The target was an HTH arsR-type domain-containing protein, a member of a family of helix-turn-helix DNA-binding proteins. Its binding site combined a largely hydrophobic face of the C-terminal helix with residues near the N terminus, and was bordered by charged side chains.

Target sequence: MRALAHPFRRQVLQWLADPATHFCEVEPSPIQGVSVGMLRARSGLSQSTVSAHLSQLERAGLIKAQKIGQWVFLSRNESAIREFAERLCGDIAKIDSRF

The starting design was a 94-residue minibinder: SSIPDLSNEVARLIRAVRRKARRKGSKKALRTLQRIENIHEDTAGWYEVVIGWYRRAVAAGDKKAAKNPGEILMILRKTLLISIRASRRLYASI

In silico complex, binder last:
């Protein structure tokens, strides 16, 4: 899966698993999710670089974006994560069944 | 065996299959191997993401929060076991 090929995208998913731990002193509160600004500040990457990575995660269905006022908040799509794992298992089983 | 141990075994098998397929000139085996390798890379990536999620839930004593990531880890483990078997069968078929 190309969405998980880059270390930063894996790091984003790890941060989104526990926003309170990783963004505990940032406003607005991470209860609603993590903003793009929080990710930029924590990573030190440019906004365009962060946005490109987030677009890859969103296209893969791994994160959700919600607009609240002027803010865009991000969260993991946990059901999609399980679905991807199940698909991997099915794919390898299909390959194995041909032998 | 642990998920990291199984993942290392898949990596070893992928290298062995690649060497044999190249030596035998089998383009078919290399195409199948690429599919196995892609699945393995994704499996390793998902393990990295899910293991932290699982461990935090367990450390908090939150059995409900641990259920989903625990089940995903079981799926990833099964994927690695099947990858080992498929890689061995691919090796033998060349």
């Amino acid at each position: 899966m190309r969405a998980l090929a880059h270390p930063f995208r894996r790091q984003v998913l790890q941060w989104l698993a526990d926003p309170a731990t990783h963004f505990c002193e940032v406003e607005p509160s991470p209860i609603q999710g993590v903003s793009v600004g929080m990710l930029r500040a924590r990573s030190g990457l440019s906004q365009s670089t962060v946005s490109a990575h987030l677009s890859q995660l969103e296209r893969a269905g791994l994160i959700k974006a919600q607009k609240i006022g002027q803010w865009v908040f991000l969260s993991r799509n946990e059901s999609a994560i399980r679905e991807f794992a199940e698909r991997l298992c099915g794919d390898i089983a299909k390959i194995d069944s041909r032998f | 065996s642990s998920i990291p141990d199984l993942s290392n075994e898949v990596a070893r098998l992928i290298r062995a299959v690649r060497r044999k397929a190249r030596r035998k000139g089998s383009k078919k085996a290399l195409r199948t191997l690429q599919r196995i390798e892609n699945i393995h890379e994704d499996t390793a990536g998902w393990y990295e993401v899910v293991i932290g999620w699982y461990r935090r839930a367990v450390a908090a004593g939150d059995k409900k929060a641990a259920k989903n990531p625990g089940e995903i880890l079981m799926i990833l483990r099964k994927t690695l076991l099947i990858s080992i078997r498929a890689s061995r069968r691919l090796y033998a078929s060349i």

The binder met the target through its second and third helices. Each variant was compared with the baseline, meaning the best design up to that point. All structures and effects on binding came from computation, and none was measured.

## Variant 1: R89K

Binder R89, in helix 3, formed a salt bridge with target D96 and lay against target F99. With lysine in its place, computed binding stayed about the same. K89 kept both interactions and added a hydrogen bond to the backbone of D96, so either long, positive side chain appeared to serve. The baseline kept arginine.

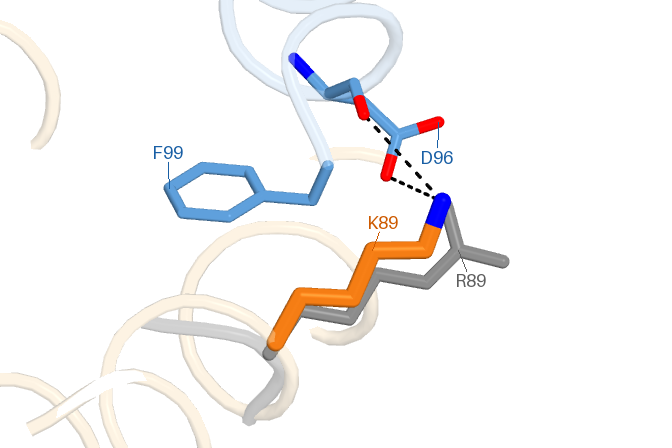
R89K beside target D96 and F99, with the old side chain in gray, the new one in orange and target residues in blue. Throughout, dashed lines are the polar contacts of just the one model drawn; the text counts only contacts that most of the models share.

## Variant 2: E71Q

This mutation removed the charge of binder E71, a helix 3 residue that formed a salt bridge with target R82. Computed binding hardly moved, and the baseline stood. Q71 rested against R82 and hydrogen-bonded to it, which suggested that a neutral polar partner could stand in for the ion pair.

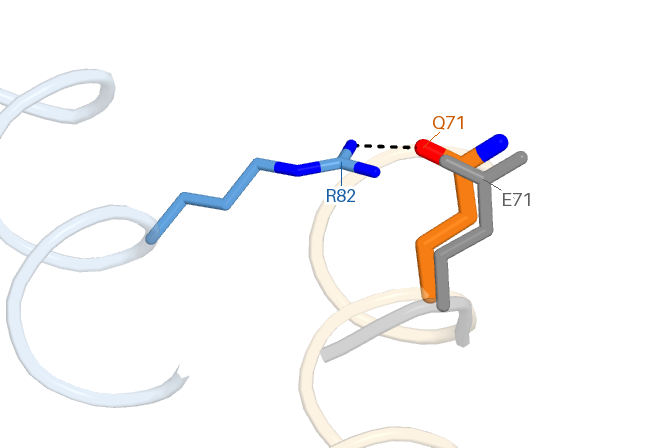
E71Q shown with target R82.

## Variant 3: R56E

In helix 2, binder R56 lay against target D18. Reversing its charge left computed binding essentially unchanged, and the mutation was not kept. E56 hydrogen-bonded to target H22 but sat near the negative D18, while binder E48 lost a backbone hydrogen bond to target Q14. These effects may have cancelled, or each may have mattered little.

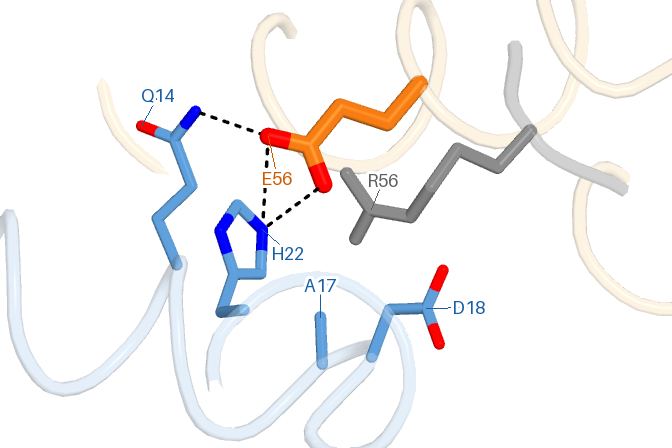
R56E among target Q14, A17, D18 and H22.

## Variant 4: I36M

Binder I36, which reached from helix 2 to target I92 and I95, was replaced by methionine. There was no appreciable change in computed binding, so isoleucine stayed. M36 touched the same residues, and this hydrophobic patch seemed to accept a flexible, unbranched side chain as readily as a branched one.

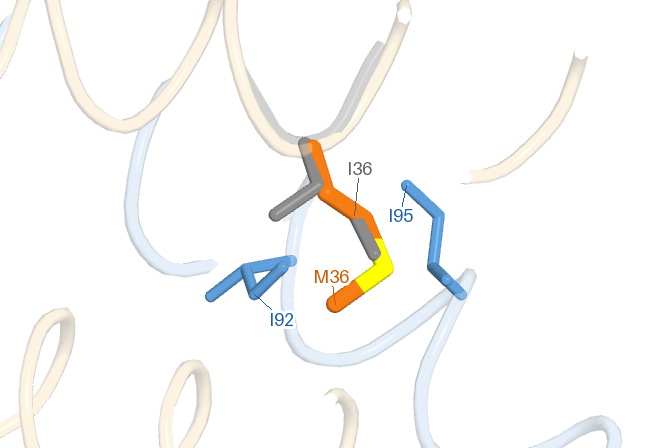
I36M next to target I92 and I95.

## Variant 5: R85M

Methionine was next placed in helix 3, where binder R85 leaned on target D96 and formed a salt bridge with it. Computed binding held steady, and the baseline was retained. M85 only grazed D96, but binder A86 gained a backbone hydrogen bond to that aspartate and binder R89 settled against it. These neighbors probably made the lost salt bridge dispensable.

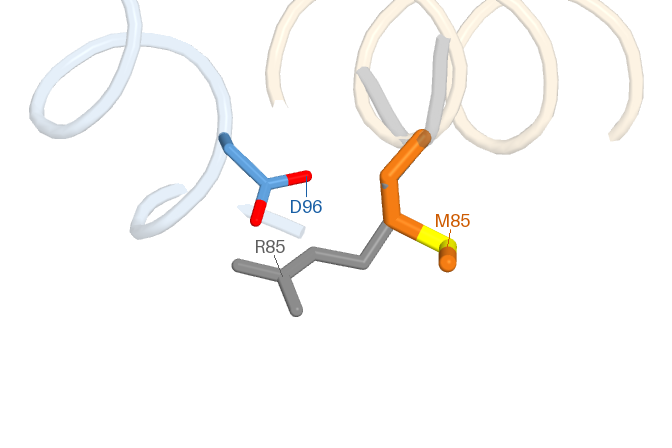
R85M shown with target D96.

## Variant 6: V49F

Binder V49 in helix 2 contacted target L13. Enlarging it to phenylalanine made little difference to computed binding, and valine remained.

The ring reached target L4, R10 and Q14 as well as L13, and binder W46 gained contact with target L88. However, binder I39 and W53 lost touch with target L88 and E78, respectively, and the backbone hydrogen bond from binder E48 to target Q14 disappeared. The added bulk apparently redistributed contacts without improving the overall fit.

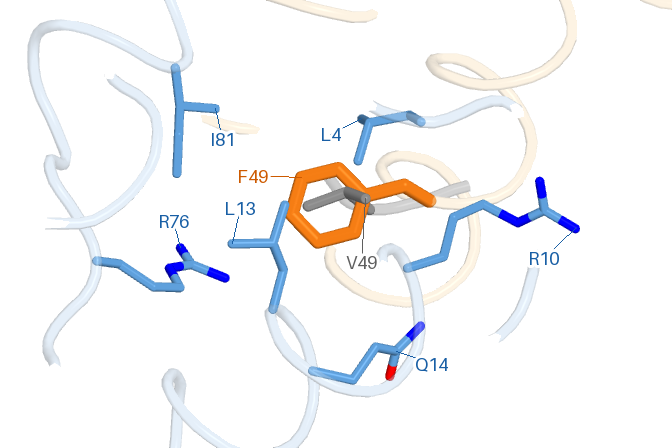
V49F among target L4, R10, L13, Q14, R76 and I81.

## Variant 7: W46L

Binder W46 projected from helix 2 into a hydrophobic cluster of target M1, L4, L62, I81 and F84. When it was changed to leucine, computed binding went up, and W46L entered the baseline.

L46 contacted target L4, F84 and A85, and the interactions at the target's N terminus were rearranged. Binder D42 gave up its packing and hydrogen bond with target M1, while target R2 gained contacts with binder N38 and D42 and a salt bridge with binder E41. A plausible reading was that leucine preserved the hydrophobic contact while letting the N-terminal segment settle more favorably along helix 2 than the bulky indole had allowed.

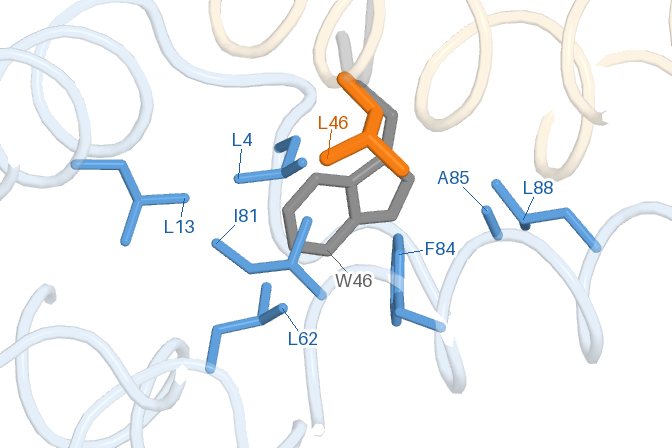
W46L surrounded by target L4, L13, L62, I81, F84, A85 and L88.

## Variant 8: N68F

Phenylalanine replaced binder N68, a helix 3 residue that hydrogen-bonded to target R82. Computed binding went down, and the mutation was dropped. F68 lay against target E78, I81 and R82, while binder W53 shifted from target E78 toward L13 and A17. The ring could not reproduce the hydrogen bond, and nonpolar contact was probably a poor exchange in such charged surroundings.

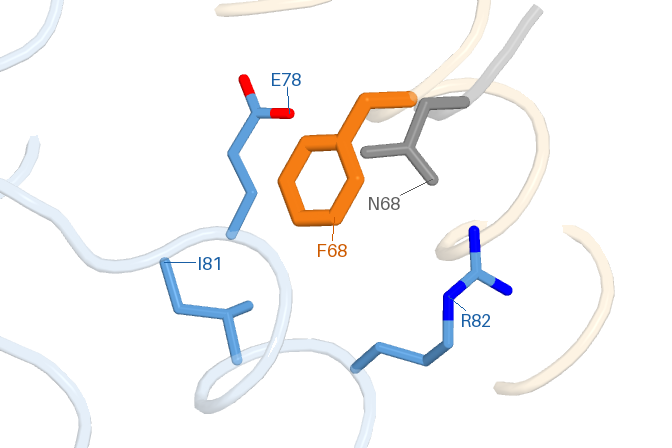
N68F beside target E78, I81 and R82.

## Variant 9: I82V

Binder I82 in helix 3 touched target I92, A93 and D96. Shortening it to valine left computed binding about level, and the baseline did not change. V82 retained I92 and D96 but no longer reached A93, while binder I75 gained contact with target R82. The extra carbon of isoleucine seemed to contribute little.

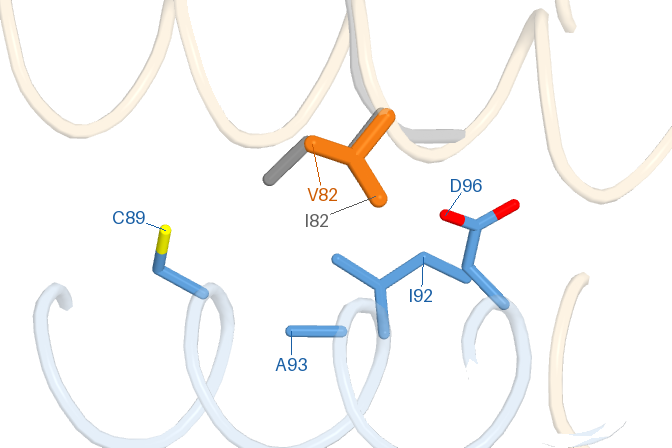
I82V with target C89, I92, A93 and D96.

## Variant 10: A86I

One turn farther along helix 3, binder A86 rested on target D96. Isoleucine here gave much the same computed binding and was not adopted. I86 reached target I92 and I95, and binder T32 picked up target F99, among other adjustments. Yet binder I36 lost target I95 and binder I82 lost target D96, suggesting that the larger side chain partly displaced its neighbors.

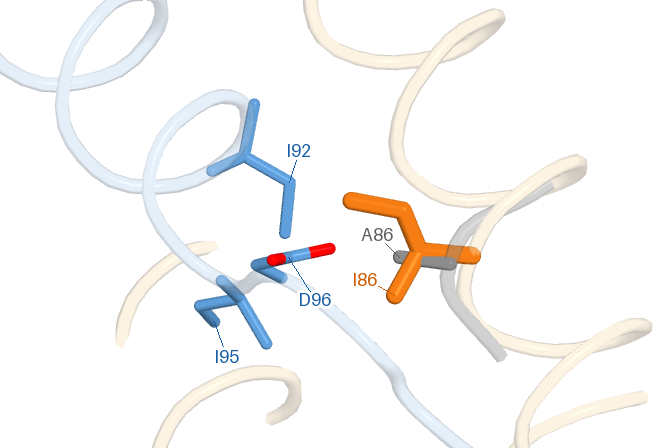
A86I near target I92, I95 and D96.

## Variant 11: I72D

Binder I72 in helix 3, which lay against target R82, was changed to aspartate. The result was a drop in computed binding, so isoleucine was kept.

D72 formed a salt bridge with R82, and binder N68 exchanged its original hydrogen bond to that arginine for one involving the backbone. A carboxylate must shed water to enter an interface, and the new ion pair probably did not repay both that cost and the loss of nonpolar packing.

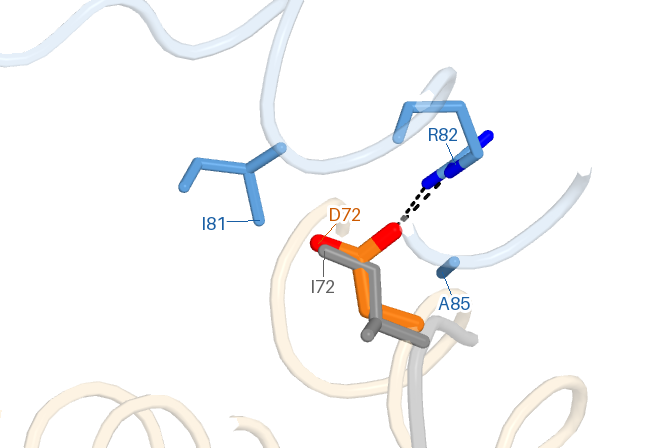
I72D beside target I81, R82 and A85.

## Variant 12: N38W

Binder N38 in helix 2 had touched target R2 since the introduction of W46L. Substituting tryptophan had no clear effect on computed binding, and asparagine stayed. W38 also lay against R2, while binder W53 lost contact with target E78. The large ring found no additional steady partner, which may explain why it offered no advantage.

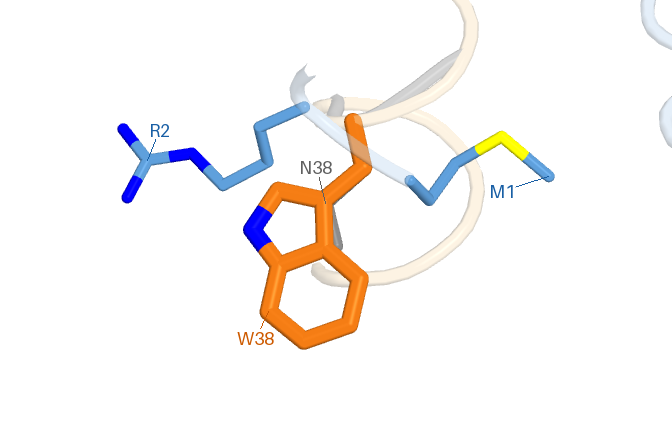
N38W shown with target M1 and R2.

## Variant 13: I75F

In helix 3, binder I75 sat against target A85 and E86. Computed binding fell when phenylalanine took its place, and the variant was set aside. F75 touched the same residues, binder T79 gained a hydrogen bond to the backbone of target C89, and binder N68 lost its hydrogen bond to target R82. The ring may have disturbed the seating of the helix, although the contacts did not establish a clear cause.

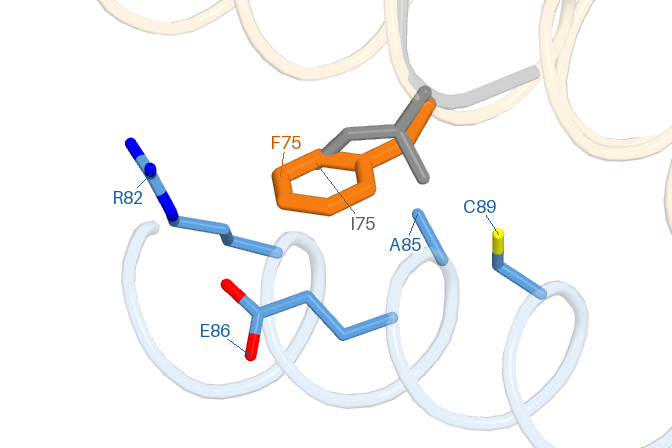
I75F among target R82, A85, E86 and C89.

## Variant 14: G45I

Binder G45 in helix 2 made only glancing contact with target L4 and R10. Introducing isoleucine sent computed binding down, so the baseline kept glycine.

I45 pressed against both residues, and binder R56 gained a salt bridge with target D18. However, binder N38, E41 and D42 all lost their interactions with target R2. A large, branched side chain at this position probably crowded the target's N-terminal segment out of its earlier arrangement.

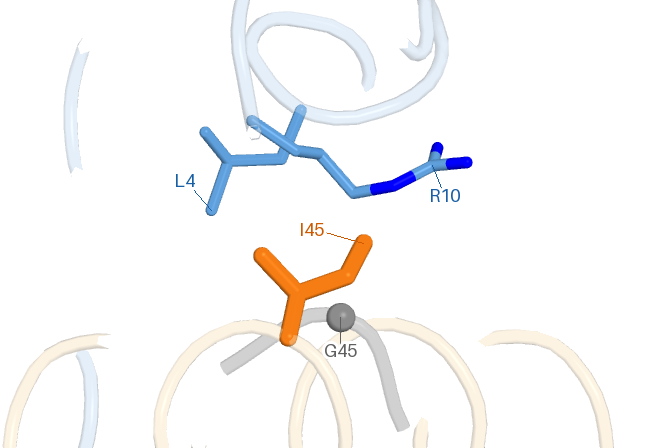
G45I next to target L4 and R10.

## Variant 15: L76K

Lysine was substituted for binder L76, a helix 3 residue in contact with target A85. This lowered computed binding and was not carried forward. K76 found no stable partner on the target, binder N68 lost its hydrogen bond to target R82, and binder T79 parted from target L88. The leucine had likely supported the surrounding packing in a spot too nonpolar for a charge.

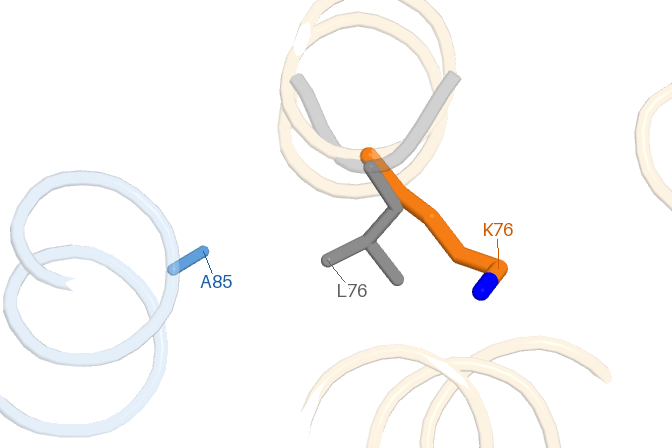
L76K shown with target A85.

## Variant 16: W53D

Binder W53 in helix 2 rested against target E78. With aspartate at this position, computed binding rose, and W53D joined W46L in the baseline.

D53 formed a salt bridge with target R76, although it also lay near the negative E78. The attraction to the arginine apparently outweighed that repulsion, and a small, charged side chain seemed to suit this polar part of the site better than a large aromatic one.

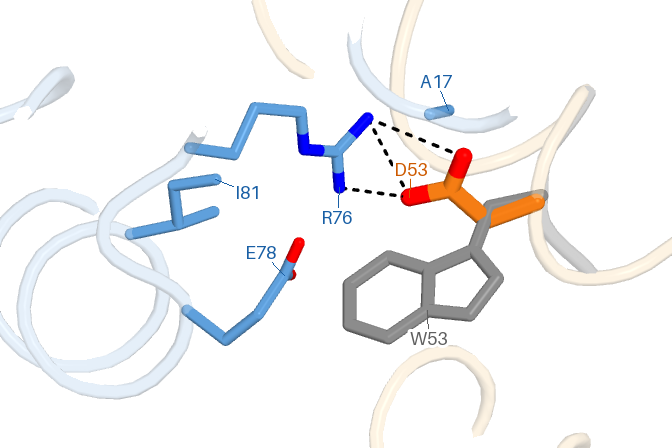
W53D among target A17, R76, E78 and I81.

## Variant 17: G45A

Binder G45, still only brushing target L4 and R10, was changed to alanine. Computed binding remained close to that of the baseline, which kept glycine. A45 touched L4, and binder D42 traded its hydrogen bonds to the backbone of target A3 and L4 for a salt bridge with target R2. Binder E48 and R56 also gained contacts with target Q14 and D18, respectively. Unlike isoleucine, alanine seemed small enough to leave R2 engaged.

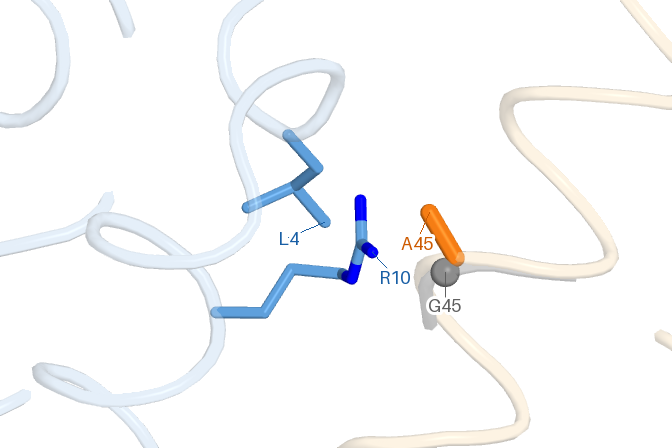
G45A beside target L4 and R10.

## Variant 18: I39V

Binder I39 in helix 2 contacted target L88, D91 and I92. Trimming it to valine produced no notable shift in computed binding, and the mutation was not kept. V39 reached only L88. The loss may have been tolerated because other binder residues, including I36 and I82, also covered target I92.

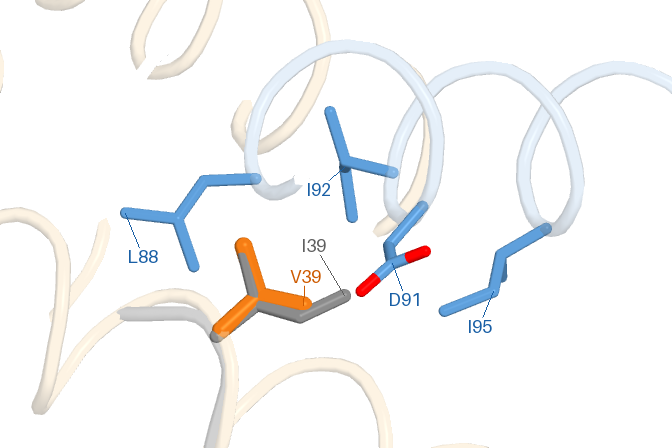
I39V with target L88, D91, I92 and I95.

## The resulting design

The best design was W46L+W53D, and its computed binding was far above that of the starting design.

Final sequence: SSIPDLSNEVARLIRAVRRKARRKGSKKALRTLQRIENIHEDTAGLYEVVIGDYRRAVAAGDKKAAKNPGEILMILRKTLLISIRASRRLYASI

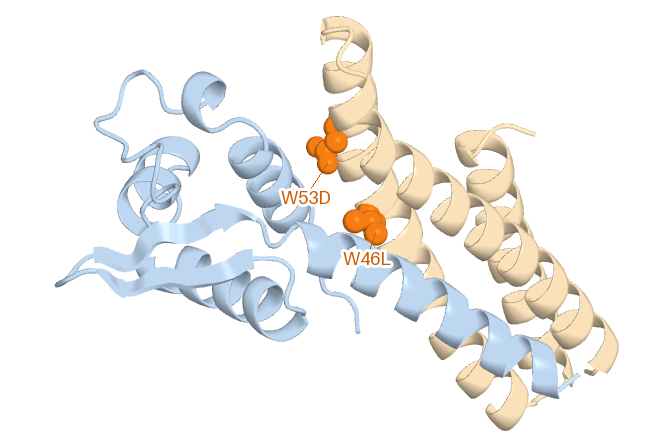
The whole final complex, with the target in pale blue, the binder in pale orange and the side chains changed by W46L+W53D as orange spheres.

The predictions favored a hydrophobic center with moderately sized side chains. Binder L46 met target L4 and A85, and binder V49 met target R10 and L13. Binder I36, I39, I75, T79 and I82 followed the target's C-terminal helix across A85, L88, C89, I92 and I95. Conservative changes at binder positions 36, 39 and 82 were tolerated, whereas extra bulk at 49 or 86 brought no predicted gain.

Around this center, the predictions favored polar partners for the target's arginines: binder D53 for target R76 and binder N68 for target R82. In the final model, binder E41, E48 and E71 also paired with target R2, R10 and R82, respectively, and binder R85 and R89 paired with target D96. Not every salt bridge appeared essential, since the charge at binder position 71 or 85 could be removed singly with little computed effect.

The changes to avoid, by these predictions, were phenylalanine at binder position 68 or 75, aspartate at 72, lysine at 76 and a bulky residue at 45. Overall, the models preferred a binder with glycine or alanine at 45, leucine over tryptophan at 46, an acid at 53, a hydrogen-bonding side chain at 68, and aliphatic residues at 72, 75 and 76.